Designing a minibinder against a bacterial PilZ domain-containing protein

Target sequence: MTREIVEKRRFPRHKVYTSGQLEMFDGSFPVSVEELSIEGLKIRSSGSVAPETHVAIRISVGRDIVFHGQVVWVMNMLTGEEHMYQMGLQIDAILDRGKEIIDIAEREILIQDLVVIIKRV

Starting minibinder: MEEELRAVGRRYGSRFLAELAVLAAREQGRDPTDVTFADLASDPELTRRLIEEYAPEFERRLRAEAQ

This is the structural model for those sequences.
Amino acid sequence: MTREIVEKRRFPRHKVYTSGQLEMFDGSFPVSVEELSIEGLKIRSSGSVAPETHVAIRISVGRDIVFHGQVVWVMNMLTGEEHMYQMGLQIDAILDRGKEIIDIAEREILIQDLVVIIKRV
Amino acid sequence: MEEELRAVGRRYGSRFLAELAVLAAREQGRDPTDVTFADLASDPELTRRLIEEYAPEFERRLRAEAQ
């Protein structure tokens, strides 16, 4: 049994495609959000951020949902004519319109609502 | 100021950084959804005051959670 199988999936991960903004203390850049869960995000961008860096991911789909956490891994997607990076993030806080959502069940409901909104477009 | 905020993040984690952003918005009379990490770095005096004022309470919460 590989370690990746045992410990990566405690919460459902939803495959999506939506725009977001990665925010740092000294700048921000656009990202595509590819997976959402209460514990992690997977994103893609032409920019990258080193592992362990504290970041926020802002997703604006009718309202602002902000995910605070750290970059865990970065993978260079050496395809085509442009370099693209895929990044996995550990999420430690989720804010809905500036209000922190602490309860696990509420976070799951928020993620499910967000996925529904994203997929309607 | 960015180095100070990075040190705060290493010590207290991303959750405290998120709380600082909300607290800063409150002090400025702004909608908390409009505040970014860059805004924290742009007002060092406010940010240092907020860290000093609220970090002890955050540490107390962390200790309580560890028990």
């Amino acid at each position: 049994m590989t370690r990746e199988i045992v410990e990566k999936r405690r919460f459902p991960r939803h495959k999506v495609y939506t725009s977001g903004q990665l925010e740092m203390f000294d700048g921000s850049f656009p990202v595509s959000v590819e997976e959402l869960s209460i514990e992690g995000l997977k994103i893609r961008s032409s920019g990258s951020v080193a592992p362990e860096t504290h970041v926020a991911i802002r997703i604006s789909v009718g309202r602002d949902i902000v995910f605070h956490g750290q970059v865990v891994w970065v993978m260079n997607m050496l395809t085509g004519e442009e370099h693209m990076y895929q990044m996995g993030l550990q999420i430690d806080a989720i804010l809905d319109r500036g209000k922190e959502i602490i309860d696990i069940a509420e976070r799951e409901i928020l993620i499910q609502d967000l996925v529904v909104i994203i997929k309607r477009v | 100021m960015e180095e100070e905020l990075r040190a705060v993040g290493r010590r207290y984690g991303s959750r405290f950084l998120a709380e600082l952003a909300v607290l800063a918005a409150r002090e400025q009379g702004r909608d908390p959804t409009d505040v970014t990490f860059a805004d924290l770095a742009s007002d060092p005096e406010l940010t240092r005051r907020l860290i000093e004022e609220y970090a002890p309470e955050f540490e107390r919460r962390l200790r309580a959670e560890a028990q």

All structures and binding effects described here are computed predictions, not measurements, and may be mistaken.

Trial 1. Ala38Phe appears detrimental to predicted binding. In the starting design, Ala38 of the binder's third helix only grazes the target's Met24 and Phe25. An aromatic ring might seem a natural partner for these nonpolar residues, but the variant cannot be placed reliably on the target, so the cause of the loss is unclear. Alanine stays.

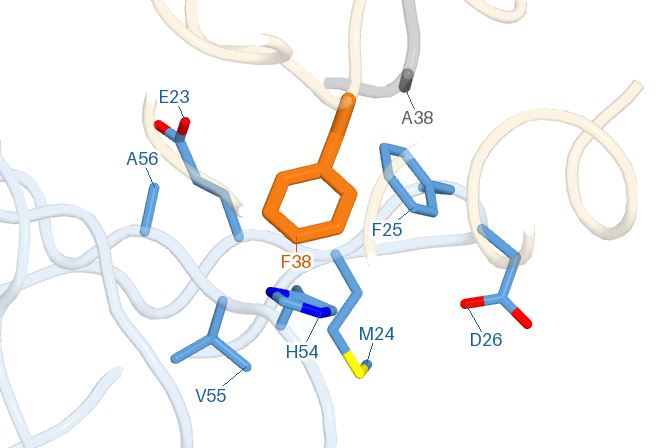
Ala38Phe overlaid on the earlier design's pose near target Met24 and Phe25, with the old side chain gray, the new one orange and target residues blue. The close-ups each come from a single predicted structure, whose polar contacts are dashed; the discussion ignores those that don't recur across predictions.

Trial 2. Predicted affinity after Phe37Leu stands far above that of the starting design. Leucine, in the third helix, meets the same target residues as the ring it replaces: Met24, Phe25, Val55, Ala56 and His68. The preceding binder loop gains contacts, with Pro32 resting on target Gly98 and Thr33 hydrogen-bonding to the backbone of target Arg97, although binder Asp34 nears the like-charged target Asp64. The smaller, more flexible side chain may fit this largely hydrophobic patch better and let the loop settle. Leu37 is carried forward.

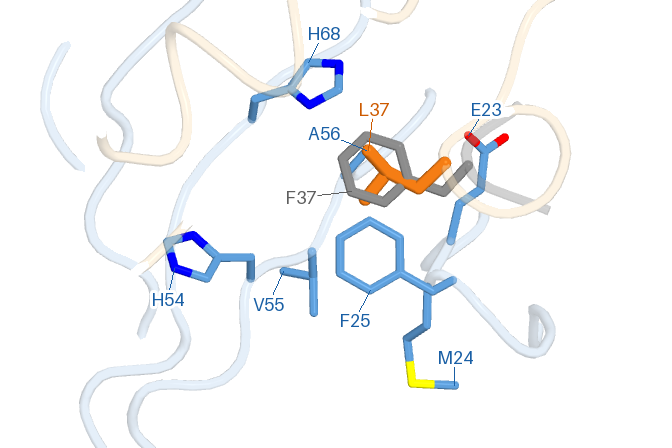
Phe37Leu among target Met24, Phe25, Val55, Ala56 and His68.

Trial 3. Relative to the best design so far, Leu17Ile/Thr36Ser/Leu37Pro seems to strongly disfavor complex formation in the model. Binder Leu17 lies against target Phe25 and His54, Thr36 against target Glu23, and Leu37 in the hydrophobic patch. No dependable binding arrangement emerges for the variant. Proline is a plausible culprit, since it offers less side chain and constrains the backbone, but the three effects cannot be separated.

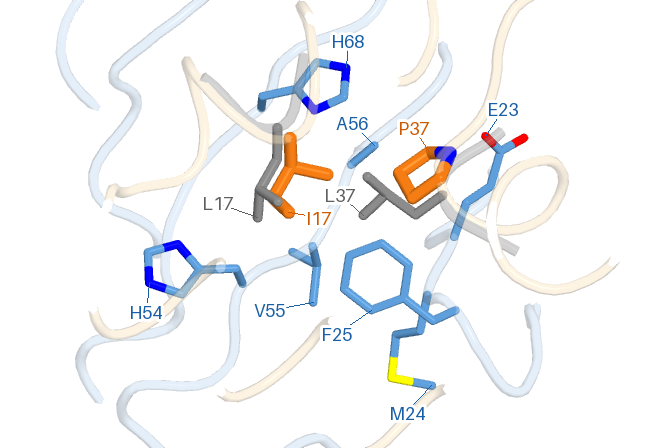
Leu37Pro and Leu17Ile near target Met24, Phe25, His54 and His68.

Trial 4. Incorporating Glu2Met/Pro32Glu is predicted to reduce affinity sharply. Glu2, in the binder's first helix, touches target Phe25 and the like-charged Asp26, while Pro32 rests on target Gly98. Methionine would remove a repulsion, but glutamate would cost the loop a rigid residue and add charge beside the binder's Asp31 and Asp34. The variant's position on the target is uncertain, and neither substitution can be blamed alone.

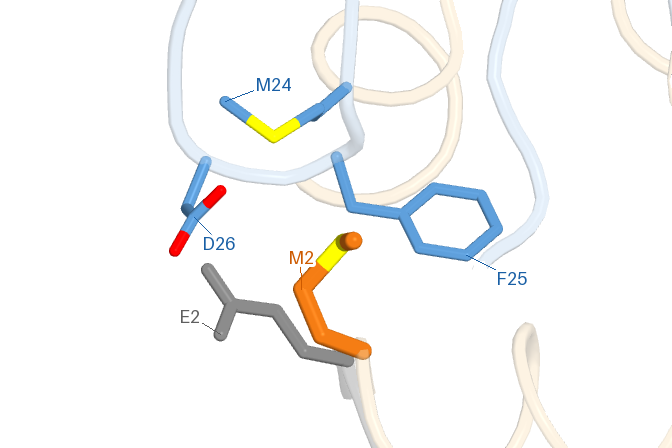
Glu2Met overlaid on the earlier design's pose beside target Met24, Phe25 and Asp26.

Trial 5. Arg15Leu appears highly detrimental to predicted binding. From the binder's second helix, Arg15 lies against target Ala93 and forms a salt bridge with target Glu100. Leucine can supply nonpolar contact but cannot pair with a carboxylate, and the model no longer finds a convincing complex. Because this is the only substitution, it suggests that the charge pair is an important anchor.

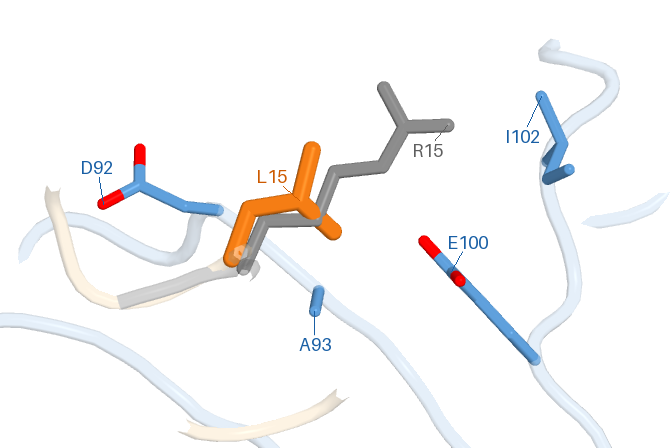
Arg15Leu near target Ala93 and Glu100.

Trial 6. Expected affinity after Arg15Leu/Leu17Ile/Leu37Pro falls far below that of the best design so far. The variant gives up the salt bridge to target Glu100 and alters both leucines that contact target Phe25, leaving no trustworthy placement. Arg15Leu is very damaging by itself, so this trial says little about the other two substitutions.

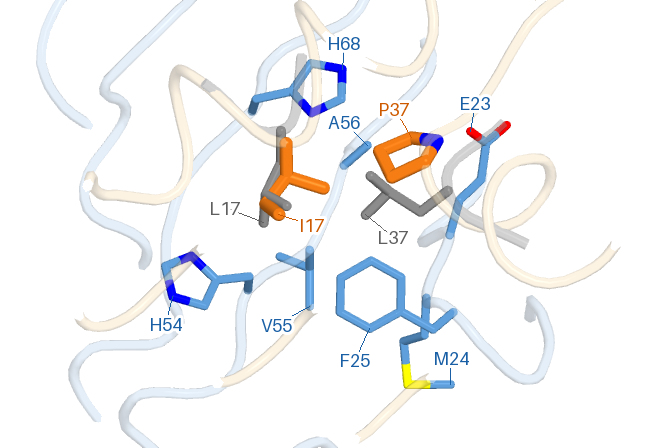
Leu37Pro and Leu17Ile overlaid on the earlier design's pose near target Phe25, His54 and His68.

Trial 7. Compared with the best design so far, Leu5Asn/Ser14Ala is predicted to strongly disfavor complex formation. Leu5, in the first helix, covers part of target Phe25. Ser14, in the second, hydrogen-bonds to target His54 and the backbone of Gly69 while nestling against His68 and Asp92. Asparagine puts a polar group beside an aromatic ring, and alanine lacks serine's hydroxyl. Either could explain why no well-defined complex is obtained.

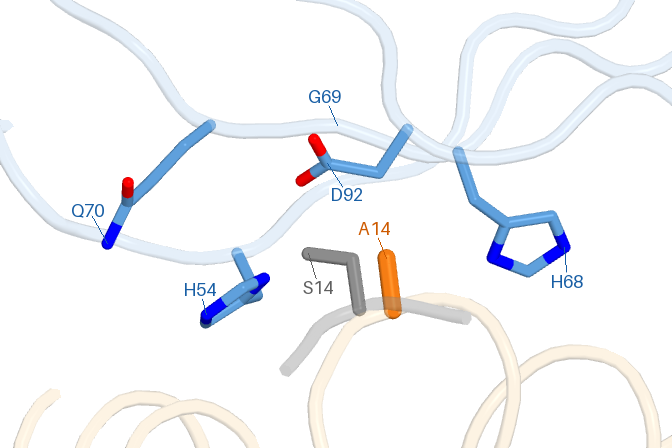
Ser14Ala near target His54, His68, Gly69 and Asp92.

Trial 8. Incorporating Arg6Ala/Arg15Ala/Glu19Ser is expected to lower affinity greatly. Binder Arg6 touches target Phe25, while Arg15 and Glu19 both lie near target Glu100, one attracting it and the other repelling it. The variant has no reliable docked arrangement. Any relief from removing Glu19 apparently fails to offset shortening the arginines, and the lost salt bridge is a likely contributor.

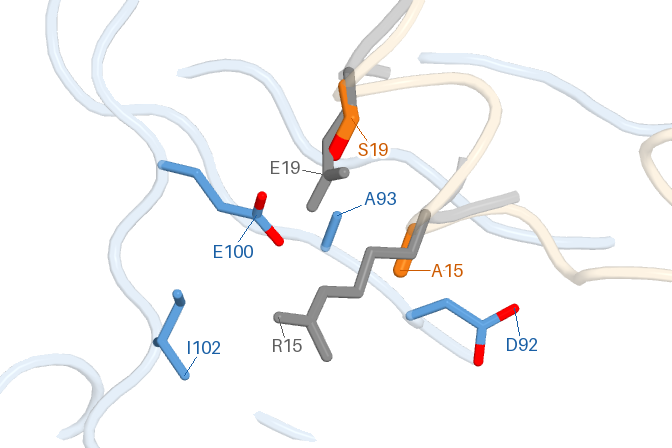
Arg15Ala and Glu19Ser near target Ala93 and Glu100.

Trial 9. Ala18Lys/Pro32Leu/Thr33His appears very harmful to modelled binding. Ala18, in the second helix, sits against target His68. In the binder's loop, Pro32 meets target Gly98, and Thr33 contacts target Asp64 and Arg97 while its backbone hydrogen-bonds to target Arg58. All three replacements are larger, and a long, charged lysine may be hard to accommodate against His68. With the variant's placement unresolved, crowding remains a guess.

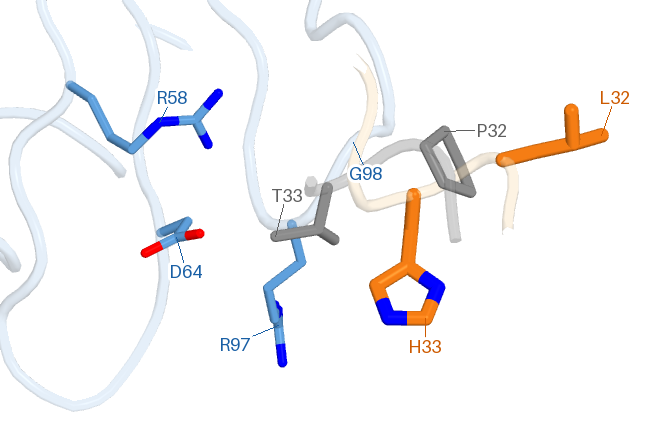
Thr33His and Pro32Leu near target Arg58, Asp64, Arg97 and Gly98.

Trial 10. Predicted affinity after Arg10Leu/Pro32Thr/Thr33His stands below that of the best design so far. Leu10, in the first helix, only brushes target His54, as arginine did, along with Gln70. Thr32 makes glancing contact where proline sat firmly on target Gly98. His33 keeps the hydrogen bonds to target Arg58 and Arg97 but leaves Asp64. Elsewhere, binder Arg6 slips off target Phe25, and binder Asp34 moves away from Asp64. Looser packing may account for the decline, though no single substitution is isolated.

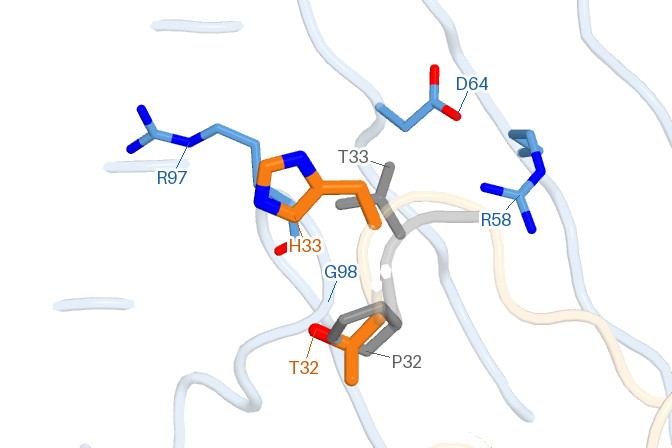
Thr33His and Pro32Thr beside target Arg58, Asp64, Arg97 and Gly98.

Trial 11. Relative to the best design so far, Glu2Ala seems to favor complex formation in the model. Glutamate touches target Phe25 but brings its negative charge close to target Asp26, whereas alanine just skims Phe25. Binder Ala41 also comes to rest on that ring, and binder Asp34 draws away from target Asp64. Reduced repulsion plausibly outweighs the lost contact in this setting. Ala2 is carried forward with Leu37.

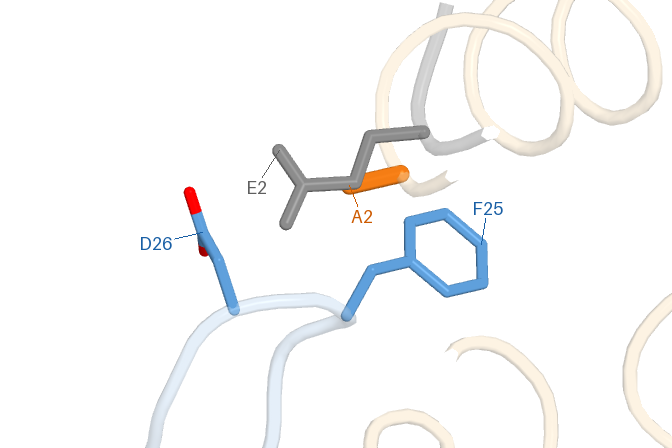
Glu2Ala beside target Phe25 and Asp26.

Trial 12. Incorporating Ser14Glu/Thr33Val/Ala41Arg is predicted to reduce affinity severely. Glutamate replaces the small serine that hydrogen-bonds to target His54 and Gly69, bringing bulk and negative charge next to target Asp92. Arginine replaces the third-helix alanine touching target Phe25. Valine keeps threonine's shape in the loop, near target Arg58, Asp64 and Arg97. The complex is too uncertain to interpret, although chemistry makes Glu14 a reasonable suspect.

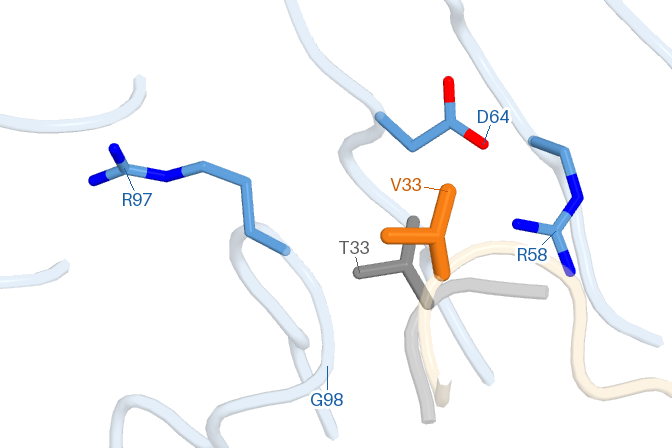
Thr33Val overlaid on the earlier design's pose near target Arg58, Asp64 and Arg97.

Trial 13. Thr33Asp appears unfavorable for predicted binding. Aspartate preserves the backbone hydrogen bond to target Arg58 and the contacts with target Asp64 and Arg97, but now sets a negative charge next to Asp64. Binder Ala41 also loses touch with target Phe25. The nearby arginines might seem to invite an acid, yet no salt bridge forms, and repulsion probably dominates.

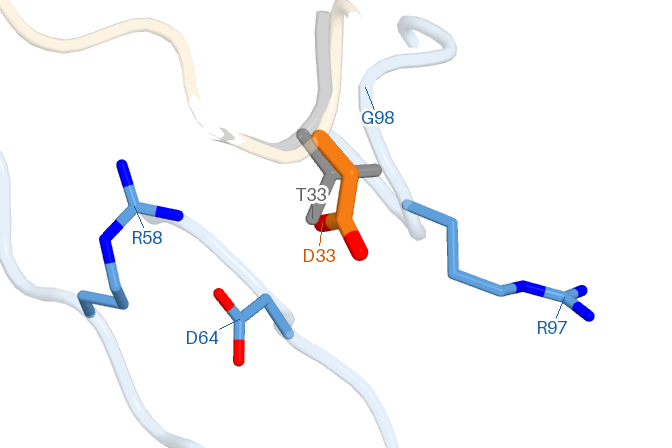
Thr33Asp among target Arg58, Asp64, Arg97 and Gly98.

Trial 14. Computed affinity after Arg15Gly/Val22Ser lies far below that of the best design so far. Glycine removes the salt bridge to target Glu100 and tends to destabilize helices. Serine replaces a second-helix valine that has only faint contact with target Leu95 and Gly98. No credible complex results, consistent with the earlier losses of Arg15, though Ser22 may contribute.

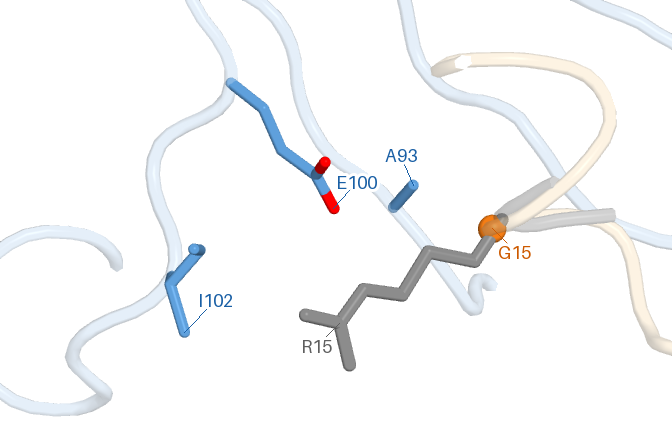
Arg15Gly near target Ala93, Glu100 and Ile102.

Trial 15. Against the best design so far, Leu5Thr is predicted to strongly disfavor complex formation. Threonine still touches target Phe25, so the contacts alone do not explain the size of the drop. Being shorter, more polar and less suited to a helix, it may cover the ring poorly or unsettle the binder's first helix. This would also fit the result with asparagine in trial 7.

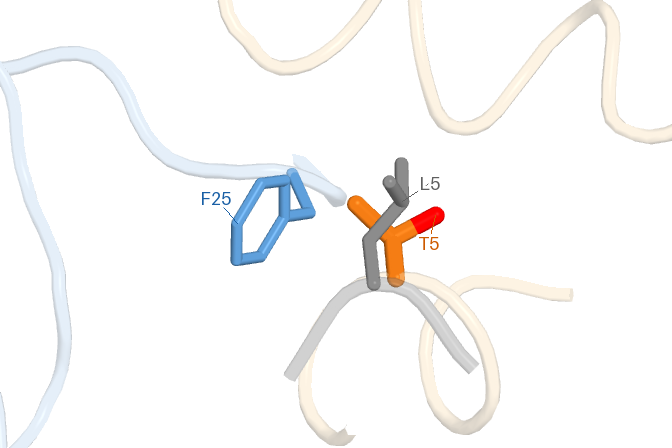
Leu5Thr beside target Phe25.

Trial 16. Incorporating Ala38Arg/Ser42Asn is expected to boost affinity. In the best design so far, Ala38 makes a backbone hydrogen bond with the backbone of target Met24. Arg38 instead lies against target Phe25, while binder position 42 has no lasting target contact before or after. The gain comes even though binder Thr33 leaves target Arg97, Thr36 leaves target Glu23, and Asp34 approaches target Asp64 again. Arginine's flexible chain and positive charge can suit an aromatic face, perhaps in a way that the rigid phenylalanine of trial 1 cannot. Neither substitution is tested alone, and both are carried forward.

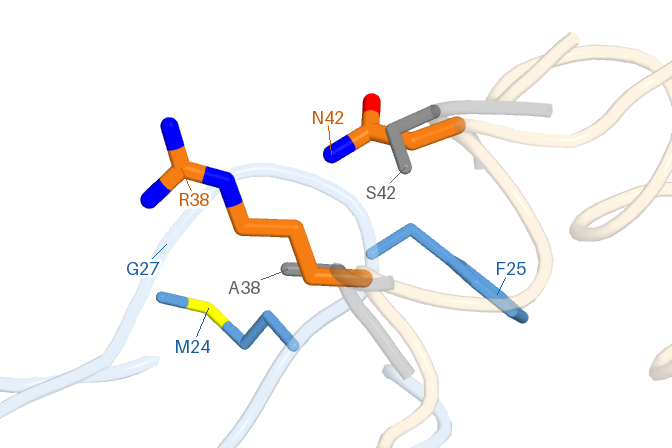
Ala38Arg and Ser42Asn near target Met24, Phe25 and Gly27.

Trial 17. Ala2Glu/Arg10Asn/Thr33Val appears beneficial to predicted binding. Where Arg10 merely brushes target His54, Asn10 hydrogen-bonds to it through both side chain and backbone. Val33 keeps threonine's backbone bond to target Arg58 and its contacts with Leu95 and Asp96, and adds the hydrophobic Val66. Binder Asp31 gains contact with target Arg97 and a hydrogen bond to the backbone of Gly98, while binder Arg6 loses target Phe25 and its salt bridge to Asp26.

Glu2 returns to target Phe25 and the like-charged Asp26. Since removing it helped in trial 11, the other two substitutions may be carrying it, but the credit cannot be divided. Val33 also appeared in trial 12, which shows why a substitution should not be judged solely by its group's outcome. All three are carried forward.

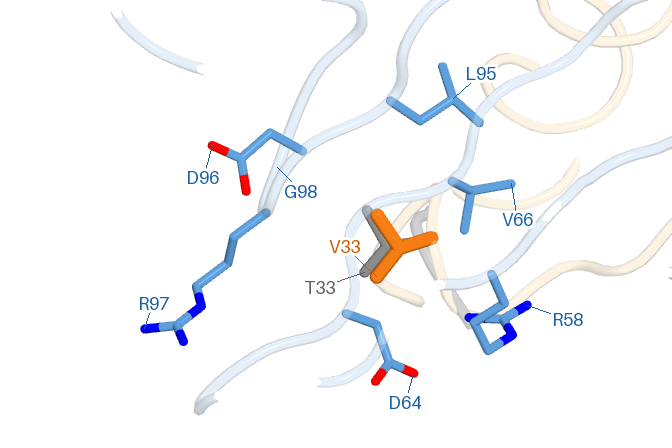
Thr33Val among target Arg58, Val66, Leu95 and Asp96.

Trial 18. Predicted affinity after Arg15Tyr stands far below that of the best design so far. Tyrosine reaches target Glu100 but cannot form a salt bridge with it. The binder's loop shifts too: Asp31 loses target Arg97 and Gly98, and Val33 trades target Leu95 for Asp64. As with leucine, an uncharged side chain seems a poor replacement for arginine here.

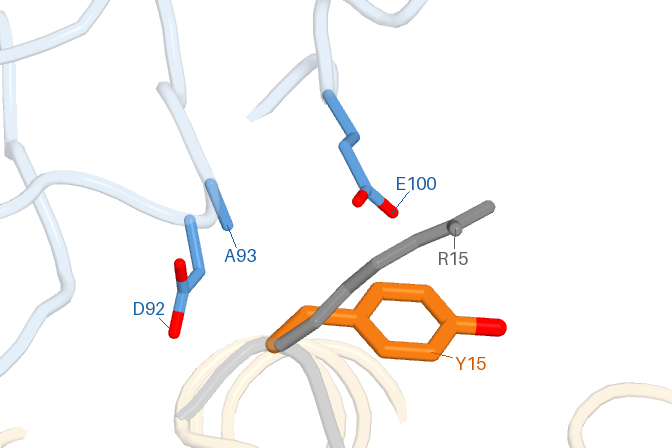
Arg15Tyr near target Asp92, Ala93 and Glu100.

The best design overall comes from trial 17 and differs from the start by Arg10Asn/Thr33Val/Phe37Leu/Ala38Arg/Ser42Asn. Its interface is modelled with confidence, and it is predicted to bind far better than the starting design.

Final minibinder: MEEELRAVGNRYGSRFLAELAVLAAREQGRDPVDVTLRDLANDPELTRRLIEEYAPEFERRLRAEAQ

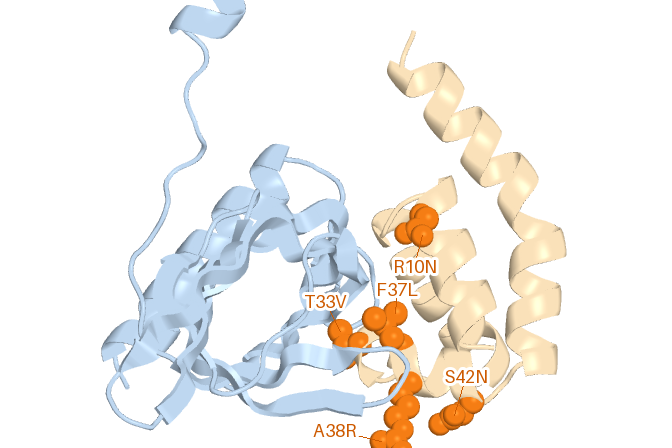
The whole final complex, with the target pale blue, the binder pale orange and the side chains that differ from the start as orange spheres.

The predictions favor a binder that surrounds the target's Phe25 and covers the neighboring Met24, Val55 and His68. Single substitutions support leucine over phenylalanine at binder position 37 and leucine over threonine at position 5, with Leu17, Arg38 and Ala41 completing the contacts around the ring. They also strongly support arginine at position 15, paired with target Glu100.

With less certainty, because the evidence comes from combined substitutions, the predictions favor small hydrogen-bonding residues facing target His54, namely Asn10 and Ser14, and alanine at position 18 against target His68. In the loop they favor Pro32 against target Gly98 and a compact, uncharged residue such as valine at position 33, whose backbone bonds to target Arg58.

The changes to avoid are an uncharged residue at position 15, a short polar one at 5, phenylalanine at 38 and aspartate at 33, and probably also proline at 37 and an acid at 14. Like charges remain between binder Glu2, Glu19 and Asp34 and target Asp26, Glu100 and Asp64, respectively. Only at position 2 is removing the charge tested alone, and there, in an earlier design, it improves predicted binding.